An arginine, a backbone amide and a tryptophan each ask something different of a binding partner. The site on this target, an SDR family oxidoreductase, presented all of them, across loops and helices where charged and greasy surfaces lay side by side. A 70-residue helical minibinder had to suit that mixture.

Target sequence: MQSIKGQVALITGASKGIGLATAEKFANEGANLVLVARSKELLNNVTEKLTTYGVNVINVPADLTKPEEVERVFKVLKDYFQRLDILVNNAGRGIFNYIENGSPKEWKEVIDLNLTGLIYCTHLAVKMMIPRRSGHIVNISSVAGRVGIPGWSVYCATKWAVIGFSESIRKELIKYNIRVTVIEPGVVATEWGENMPEEWIKSRGAMKALKAHDIAEAIYYAVTQPEHVSVNELLIRPSEQER

Starting binder: SEARAQMLFYLEALMNIFNETMEYLEEELVIHETADDVDQDAIERVKQAMEQQKEDTKVLAKAIMEIYSQ

In silico complex, binder last:
């Protein structure tokens, strides 16, 4: 397995959940980090914690639905580190509407965050990775990228699009030695446990759900493979989940 | 059974979506609470959305628990 020590990783949605867990894992393994999320306050808290790991950590508060803010993220990254080795596209949100009740504004916001912003971040990352002939793009999708869920049609559309986009660019980027991995997590317990009734936590093996750290370990596994090994997709489920 | 397995798969996918939605709303709340010009109407709207998401998550958790107890 290859080391990521001294590499530079940009992680979106880094203030909570899978993004935070990935940032923690990468810092513990010696990677330098660019943390992206909208809240300066939440990012500062994470940055202070992870700086104690002995790596270089910077953050860029940004709304990835706005192209000029995506551009600013990459300007700051380039000015500070002058390289990018790993992009983790984790930022996302859901929106619930039956199709007769939604609004174009809400639909556009979800599409711009989950898809357009991810595409633009990927474009800018690739422009940094191609001259080095090295890099890895990790896209966090969902089971909603494989099935439609009533009331979540726009969210599902974006997650399906991420899978198709990832497959297409993976083939384009082979010639530049840039790898692309899609992660499709099952139920993640950290959000589960924090939002669950206490009796649920006590009375059931809810602890058998995945933790955000389990997803971070899968991401770490994918980015530490030898250059001739490409982890294209990882489906990760709790062992008791039938599907 | 296949029906049970398919139902759990669906409900567990929703749980991940609900968790992601709550994370987004929590970040939104902090953004509004720490803005230079505090917008109290926006704060109240986000708090209401968070409370609805918490209730929906509890209902979903209960449904999942009932299936696993069968």
């Amino acid at each position: 397995m290859q080391s990521i020590k001294g590499q530079v990783a940009l992680i979106t949605g880094a203030s909570k959940g899978i993004g935070l867990a990935t940032a923690e894992k990468f810092a513990n393994e010696g990677a330098n980090l660019v943390l992206v999320a909208r809240s300066k306050e939440l990012l500062n808290n994470v940055t202070e914690k992870l700086t104690t790991y002995g790596v270089n950590v910077i953050n860029v508060p940004a709304d990835l639905t706005k192209p000029e803010e995506v551009e600013r993220v990459f300007k700051v990254l380039k000015d500070y580190f002058q390289r990018l080795d790993i992009l983790v596209n984790n930022a996302g949100r859901g929106i619930f509407n039956y199709i007769e009740n939604g609004s174009p504004k809400e639909w556009k916001e979800v599409i711009d965050l989950n898809l357009t912003g991810l595409i633009y971040c990927t474009h800018l990352a690739v422009k940094m990775m191609i001259p080095r002939r090295s890099g890895h793009i990790v896209n966090i999708s969902s089971v909603a990228g494989r099935v439609g869920i009533p009331g979540w049609s726009v969210y599902c559309a974006t997650k399906w699009a991420v899978i198709g986009f990832s497959e297409s660019i993976r083939k384009e980027l082979i010639k530049y030695n840039i790898r692309v991995t899609v992660i499709e997590p099952g139920v993640v317990a950290t959000e589960w446990g924090e939002n669950m009734p206490e009796e649920w936590i006590k009375s059931r093996g809810a602890m058998k759900a995945l933790k955000a750290h389990d997803i971070a370990e899968a991401i770490y596994y994918a980015v530490t493979q030898p250059e001739h090994v490409s982890v294209n997709e990882l489906l990760i489920r709790p062992s008791e989940q039938e599907r | 059974s296949e029906a049970r397995a398919q139902m759990l798969f669906y409900l567990e996918a929703l749980m991940n979506i609900f968790n992601e939605t709550m994370e987004y709303l929590e970040e939104e709340l902090v953004i509004h609470e720490t803005a230079d010009d505090v917008d109290q109407d926006a704060i109240e709207r986000v708090k209401q959305a968070m409370e609805q998401q918490k209730e929906d998550t509890k209902v979903l958790a209960k449904a999942i628990m009932e299936i696993y107890s069968q």

Every structure and binding outcome here was computed, not measured. Each variant was compared with the baseline, the best design up to that point, and swaps were carried forward only where stated.

## E23N and E27R

With E23N and E27R in the binder's first helix, predicted binding was much weaker. Binder E23 had rested against target K16, while E27 had formed a salt bridge with target R38 and hydrogen bonds to the backbone of R38 and S39. The variant could not be placed reliably, so its contacts were unknown. An arginine facing R38 plausibly turned attraction into repulsion, although neither swap was tested alone.

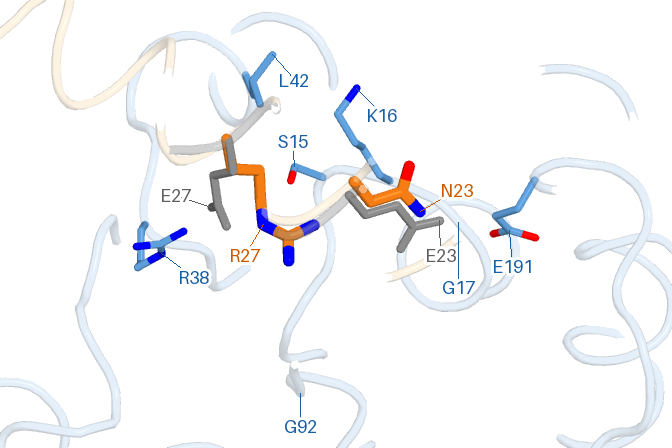
E27R and E23N laid onto the earlier pose near target K16, R38 and L42, with old side chains gray, new ones orange and target residues blue. Each close-up shows one of several predicted models, with close polar atoms joined by dashes; only those that persist from model to model count as bonds in the text.

## E27D

The single swap E27D was predicted to be deleterious. Aspartate only grazed the target around R38, S39 and L42, losing the glutamate's salt bridge and backbone hydrogen bonds. It carries the same charge on a side chain one carbon shorter, which suggested that reach mattered as well as charge.

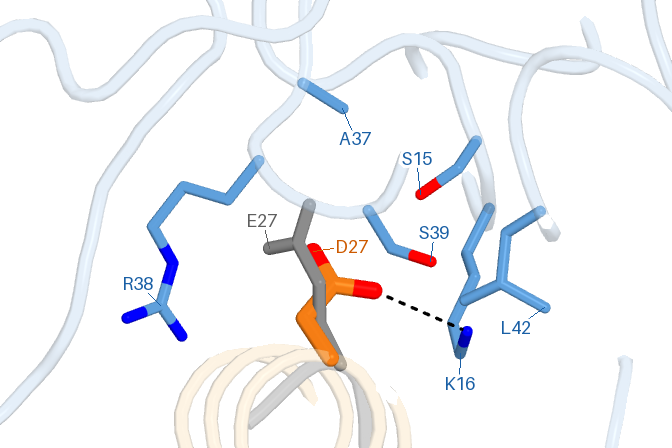
E27D beside target K16, R38, S39 and L42.

## Y10E and N16V

A variant combining Y10E and N16V in the first helix was predicted to bind more tightly, and became the baseline. Binder position 10 shifted its contact from target I149 to V147. At position 16, valine gave up asparagine's hydrogen bonds to the backbone of target G186 and V188, and nestled against V143, G186 and V187. A small hydrophobic group may have suited those valines better, but the gain could not be assigned to either swap.

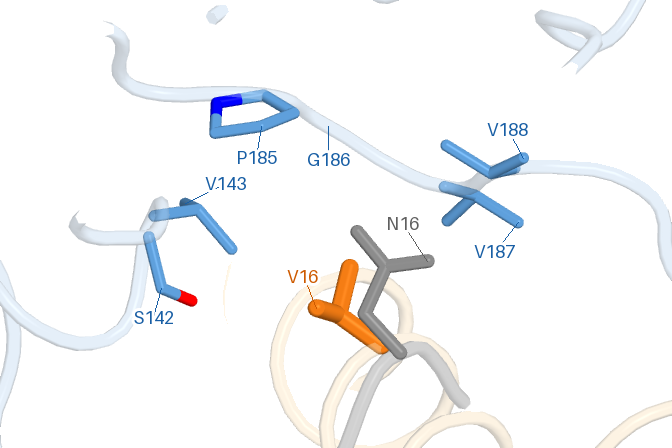
N16V among target V143, G186, V187 and V188.

## E2M and E20D

Together, the first-helix swaps E2M and E20D were expected to give a weaker binder. Methionine lost the salt bridge from binder E2 to target R243 and found no lasting partner. Binder D20 kept the hydrogen bond to target Y155 but no longer touched G92. The shorter acid may have fitted less snugly, though this pair alone could not separate the two losses.

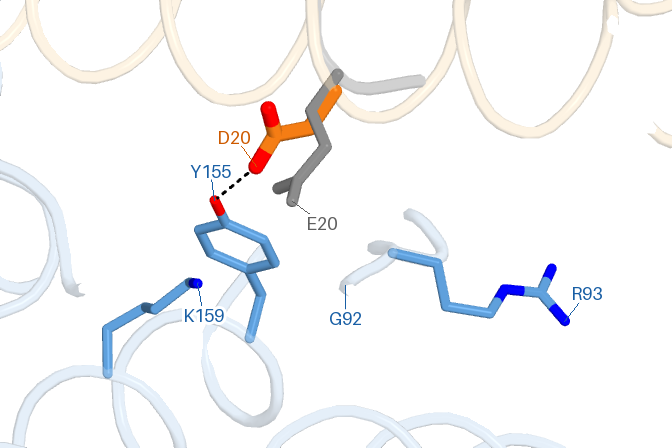
E20D near target G92, R93, Y155 and K159.

## F9Y and M65W

F9Y and M65W, one in each helix, were predicted to be neutral as a pair. Tyrosine lay against target V143, V147 and R243, just as phenylalanine had. Binder M65 had touched target E199, W200 and S203, whereas tryptophan met only W200. The added hydroxyl and bulk brought no evident net benefit.

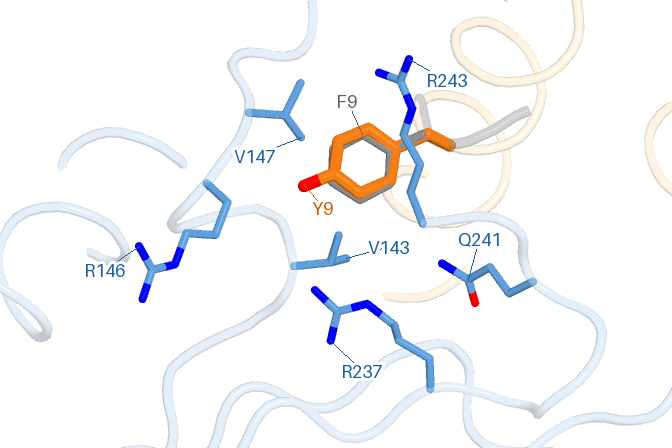
F9Y alongside target V143, V147 and R243.

## E10D and E20L

Pairing E10D with E20L was predicted to be severely damaging. Binder E10 had leaned on target V147, which the shorter D10 scarcely reached. Binder L20 still touched target Y155 but could not hydrogen-bond to it, and binder E12 lost its hold on target Q241. Either swap could have contributed.

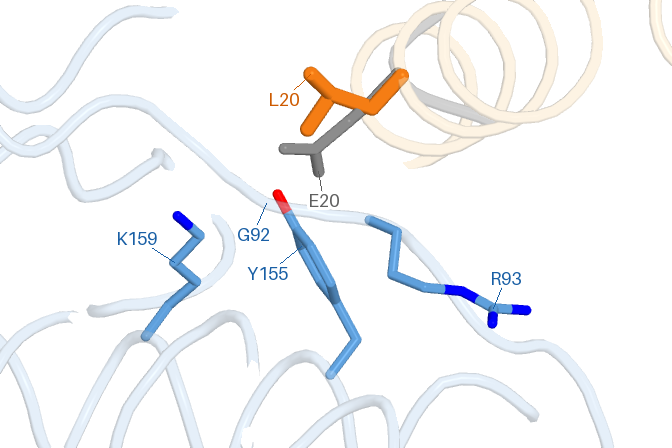
E20L with target G92, R93, Y155 and K159.

## M65I

In the second helix, M65I was predicted to be tolerated. Isoleucine stayed against target E199 and W200 while letting go of S203. Along with the tryptophan variant, this suggested that the position accepted hydrophobic side chains of quite different shapes.

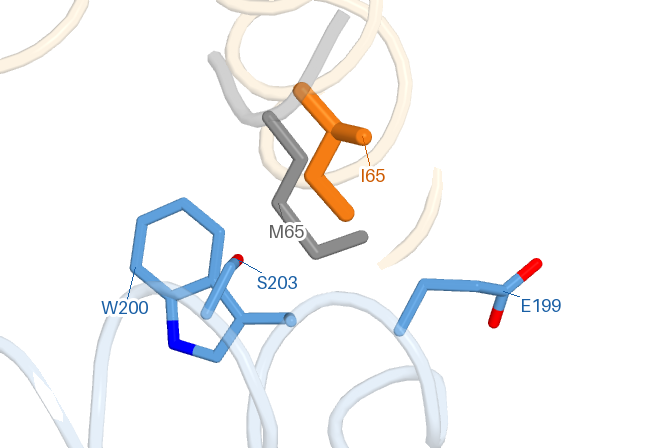
M65I next to target E199, W200 and S203.

## E20L

With E20L alone, the design was predicted to bind far more weakly. Leucine touched target G92, R93 and Y155, so it still occupied the site, but glutamate's hydrogen bond to Y155 was gone. This swap was thus enough for a large penalty without E10D. The likely cause was a hydrocarbon covering polar target groups that a carboxylate could satisfy.

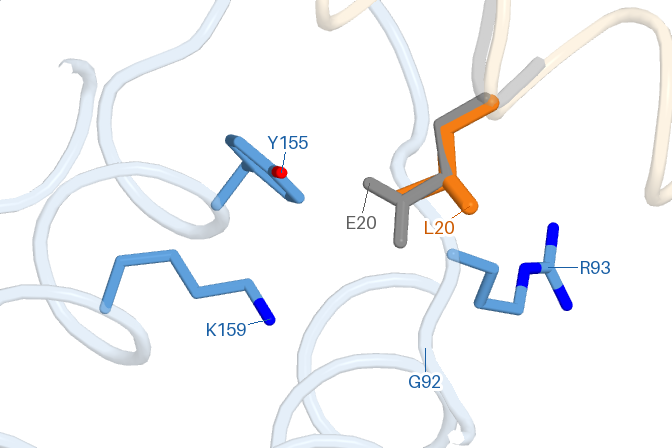
The single swap E20L amid target G92, R93, Y155 and K159.

## L60S

L60S, in the second helix, was predicted to be strongly beneficial and joined Y10E and N16V in the baseline. Leucine had made no persistent contact with the target. Serine hydrogen-bonded to target W152 and to the backbone of P150. Its small size probably let the hydroxyl approach this loop and anchor the helix, where leucine had no polar group to offer. Elsewhere, binder L11 gained contact with target W200 and binder F18 left target W152, hinting at a wider adjustment.

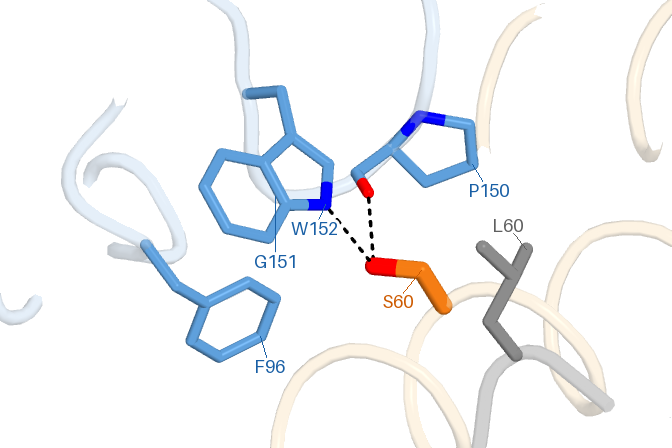
L60S near target F96, P150, G151 and W152, with the old binder laid onto the new pose.

## Y24W and D56N

Predicted binding was weaker with Y24W in the first helix and D56N in the second. Tryptophan stayed against target R38 and R93 and kept the backbone hydrogen bond to R38, but lost tyrosine's side-chain hydrogen bond to R38 and its contact with target L113. Binder position 56 touched target F96 either way. The contacts pointed toward the missing tyrosine, but a cost from removing the charge at 56 could not be excluded.

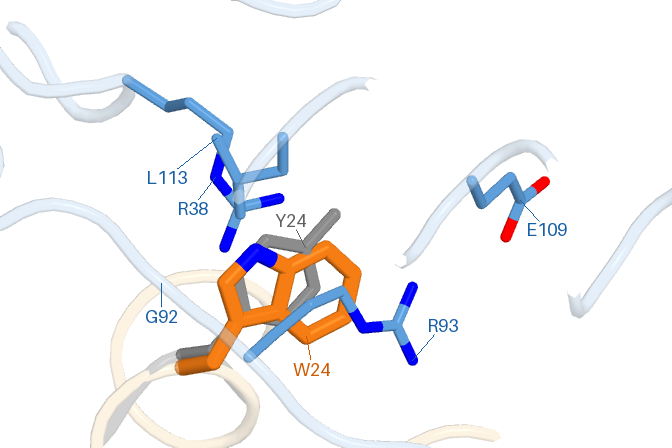
Y24W beside target R38, R93 and L113.

## L11F and E26I

The first-helix swaps L11F and E26I left predicted binding about the same. Phenylalanine retained leucine's contact with target W200 but not with M196. Isoleucine replaced a salt bridge to target K16 with simple packing, and also removed a negative charge from near target E191. Lost attraction and relieved repulsion may have roughly cancelled.

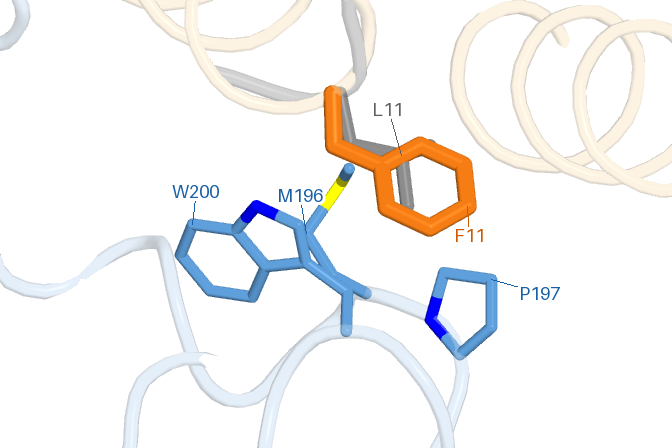
L11F by target M196, P197 and W200.

## F9T

F9T was predicted to be tolerated. Threonine still met target R243 but fell short of V143 and V147, which the ring had covered. Meanwhile, binder E12 and A13 picked up contacts with target V187 and A144, respectively. The aromatic ring appeared dispensable, however well seated it had looked.

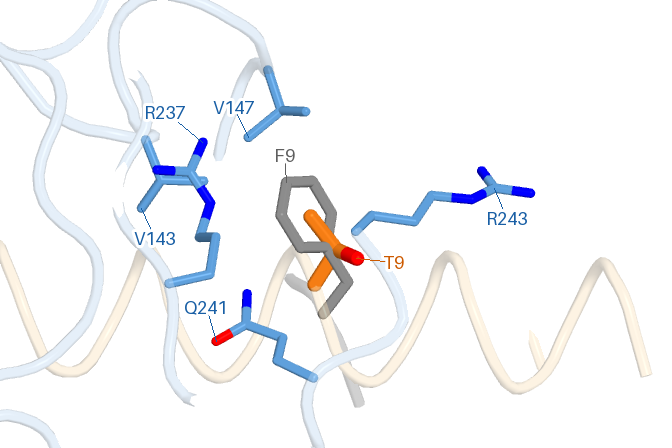
F9T near target V143, V147 and R243.

## E2Q

Near the binder's amino terminus, E2Q was predicted to be neutral. The salt bridge to target R243 gave way to a glancing contact. An ion pair near the end of a helix may be worth little when water can solvate both charges.

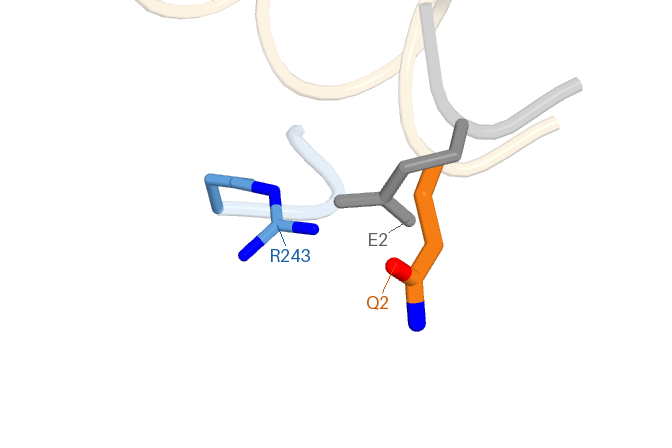
E2Q and target R243.

## E28Q

The E28Q variant was expected to bind about as well as the baseline. Its first-helix glutamine hydrogen-bonded to target R38 in place of glutamate's salt bridge. A neutral polar partner seemed sufficient, perhaps because binder E27 still supplied R38 with a countercharge.

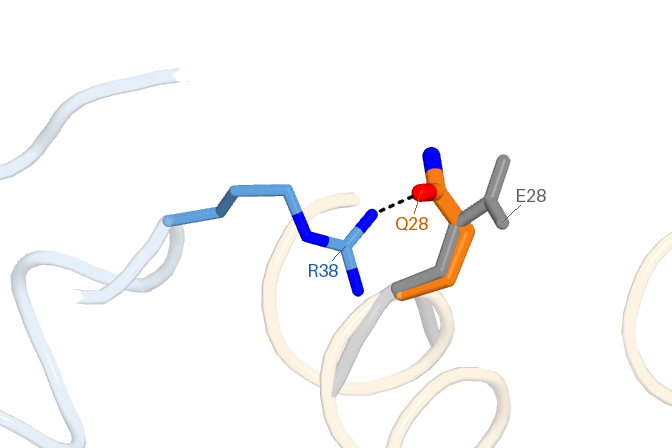
E28Q next to target R38.

## N19Y

N19Y, midway along the first helix, made little difference to predicted binding. Asparagine had hydrogen-bonded to the backbone of target V188 and touched T190, whereas tyrosine lay against target V187, W192 and M196. The new hydrophobic contacts may have offset both the lost hydrogen bond and a broken salt bridge between binder E12 and target R204.

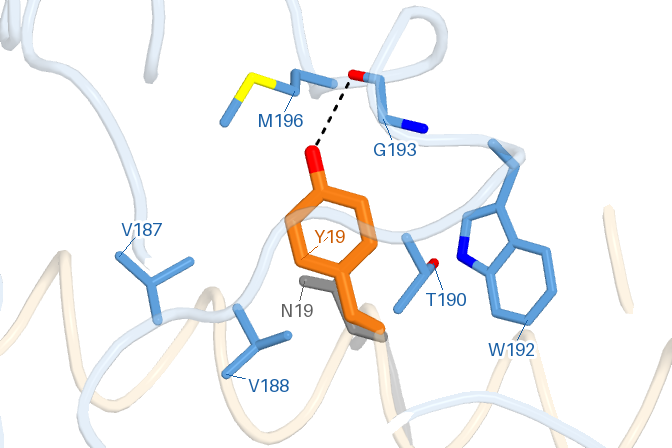
N19Y among target V187, V188, T190, W192 and M196.

## What the predictions favored

The best design carried Y10E, N16V and L60S, and was predicted to bind much more tightly than the start, with a confidently modelled interface.

Final binder: SEARAQMLFELEALMVIFNETMEYLEEELVIHETADDVDQDAIERVKQAMEQQKEDTKVSAKAIMEIYSQ

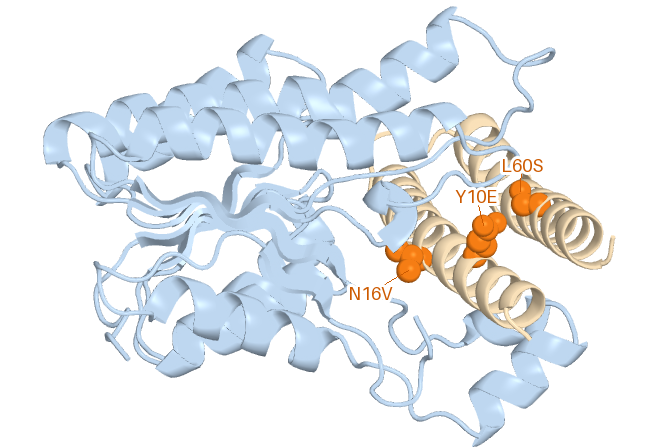
The final complex, with the target pale blue, the binder pale orange and the side chains changed by Y10E, N16V and L60S as orange spheres.

The predictions favored glutamate at binder positions 20 and 27. In the final model, E20 engaged target Y155 and K159, while E27 reached target S15, R38 and the neighboring backbone. Serine at binder position 60, bonded to target P150 and W152, gave the largest predicted gain. Valine at 16 and glutamate at 10 were favored as a pair, and the case for tyrosine at 24 likewise rested on a double swap.

Binder positions 2, 9, 28, 19 and 65 accepted single swaps, and 11 and 26 tolerated a joint change. The changes to avoid were those that disturbed the acidic anchors: aspartate at 27 and leucine at 20 were each predicted to be damaging alone, while arginine at 27 and aspartate at 20 appeared in unfavorable pairs. Above all, the predictions favored polar side chains of just the length needed to meet their partners on the target.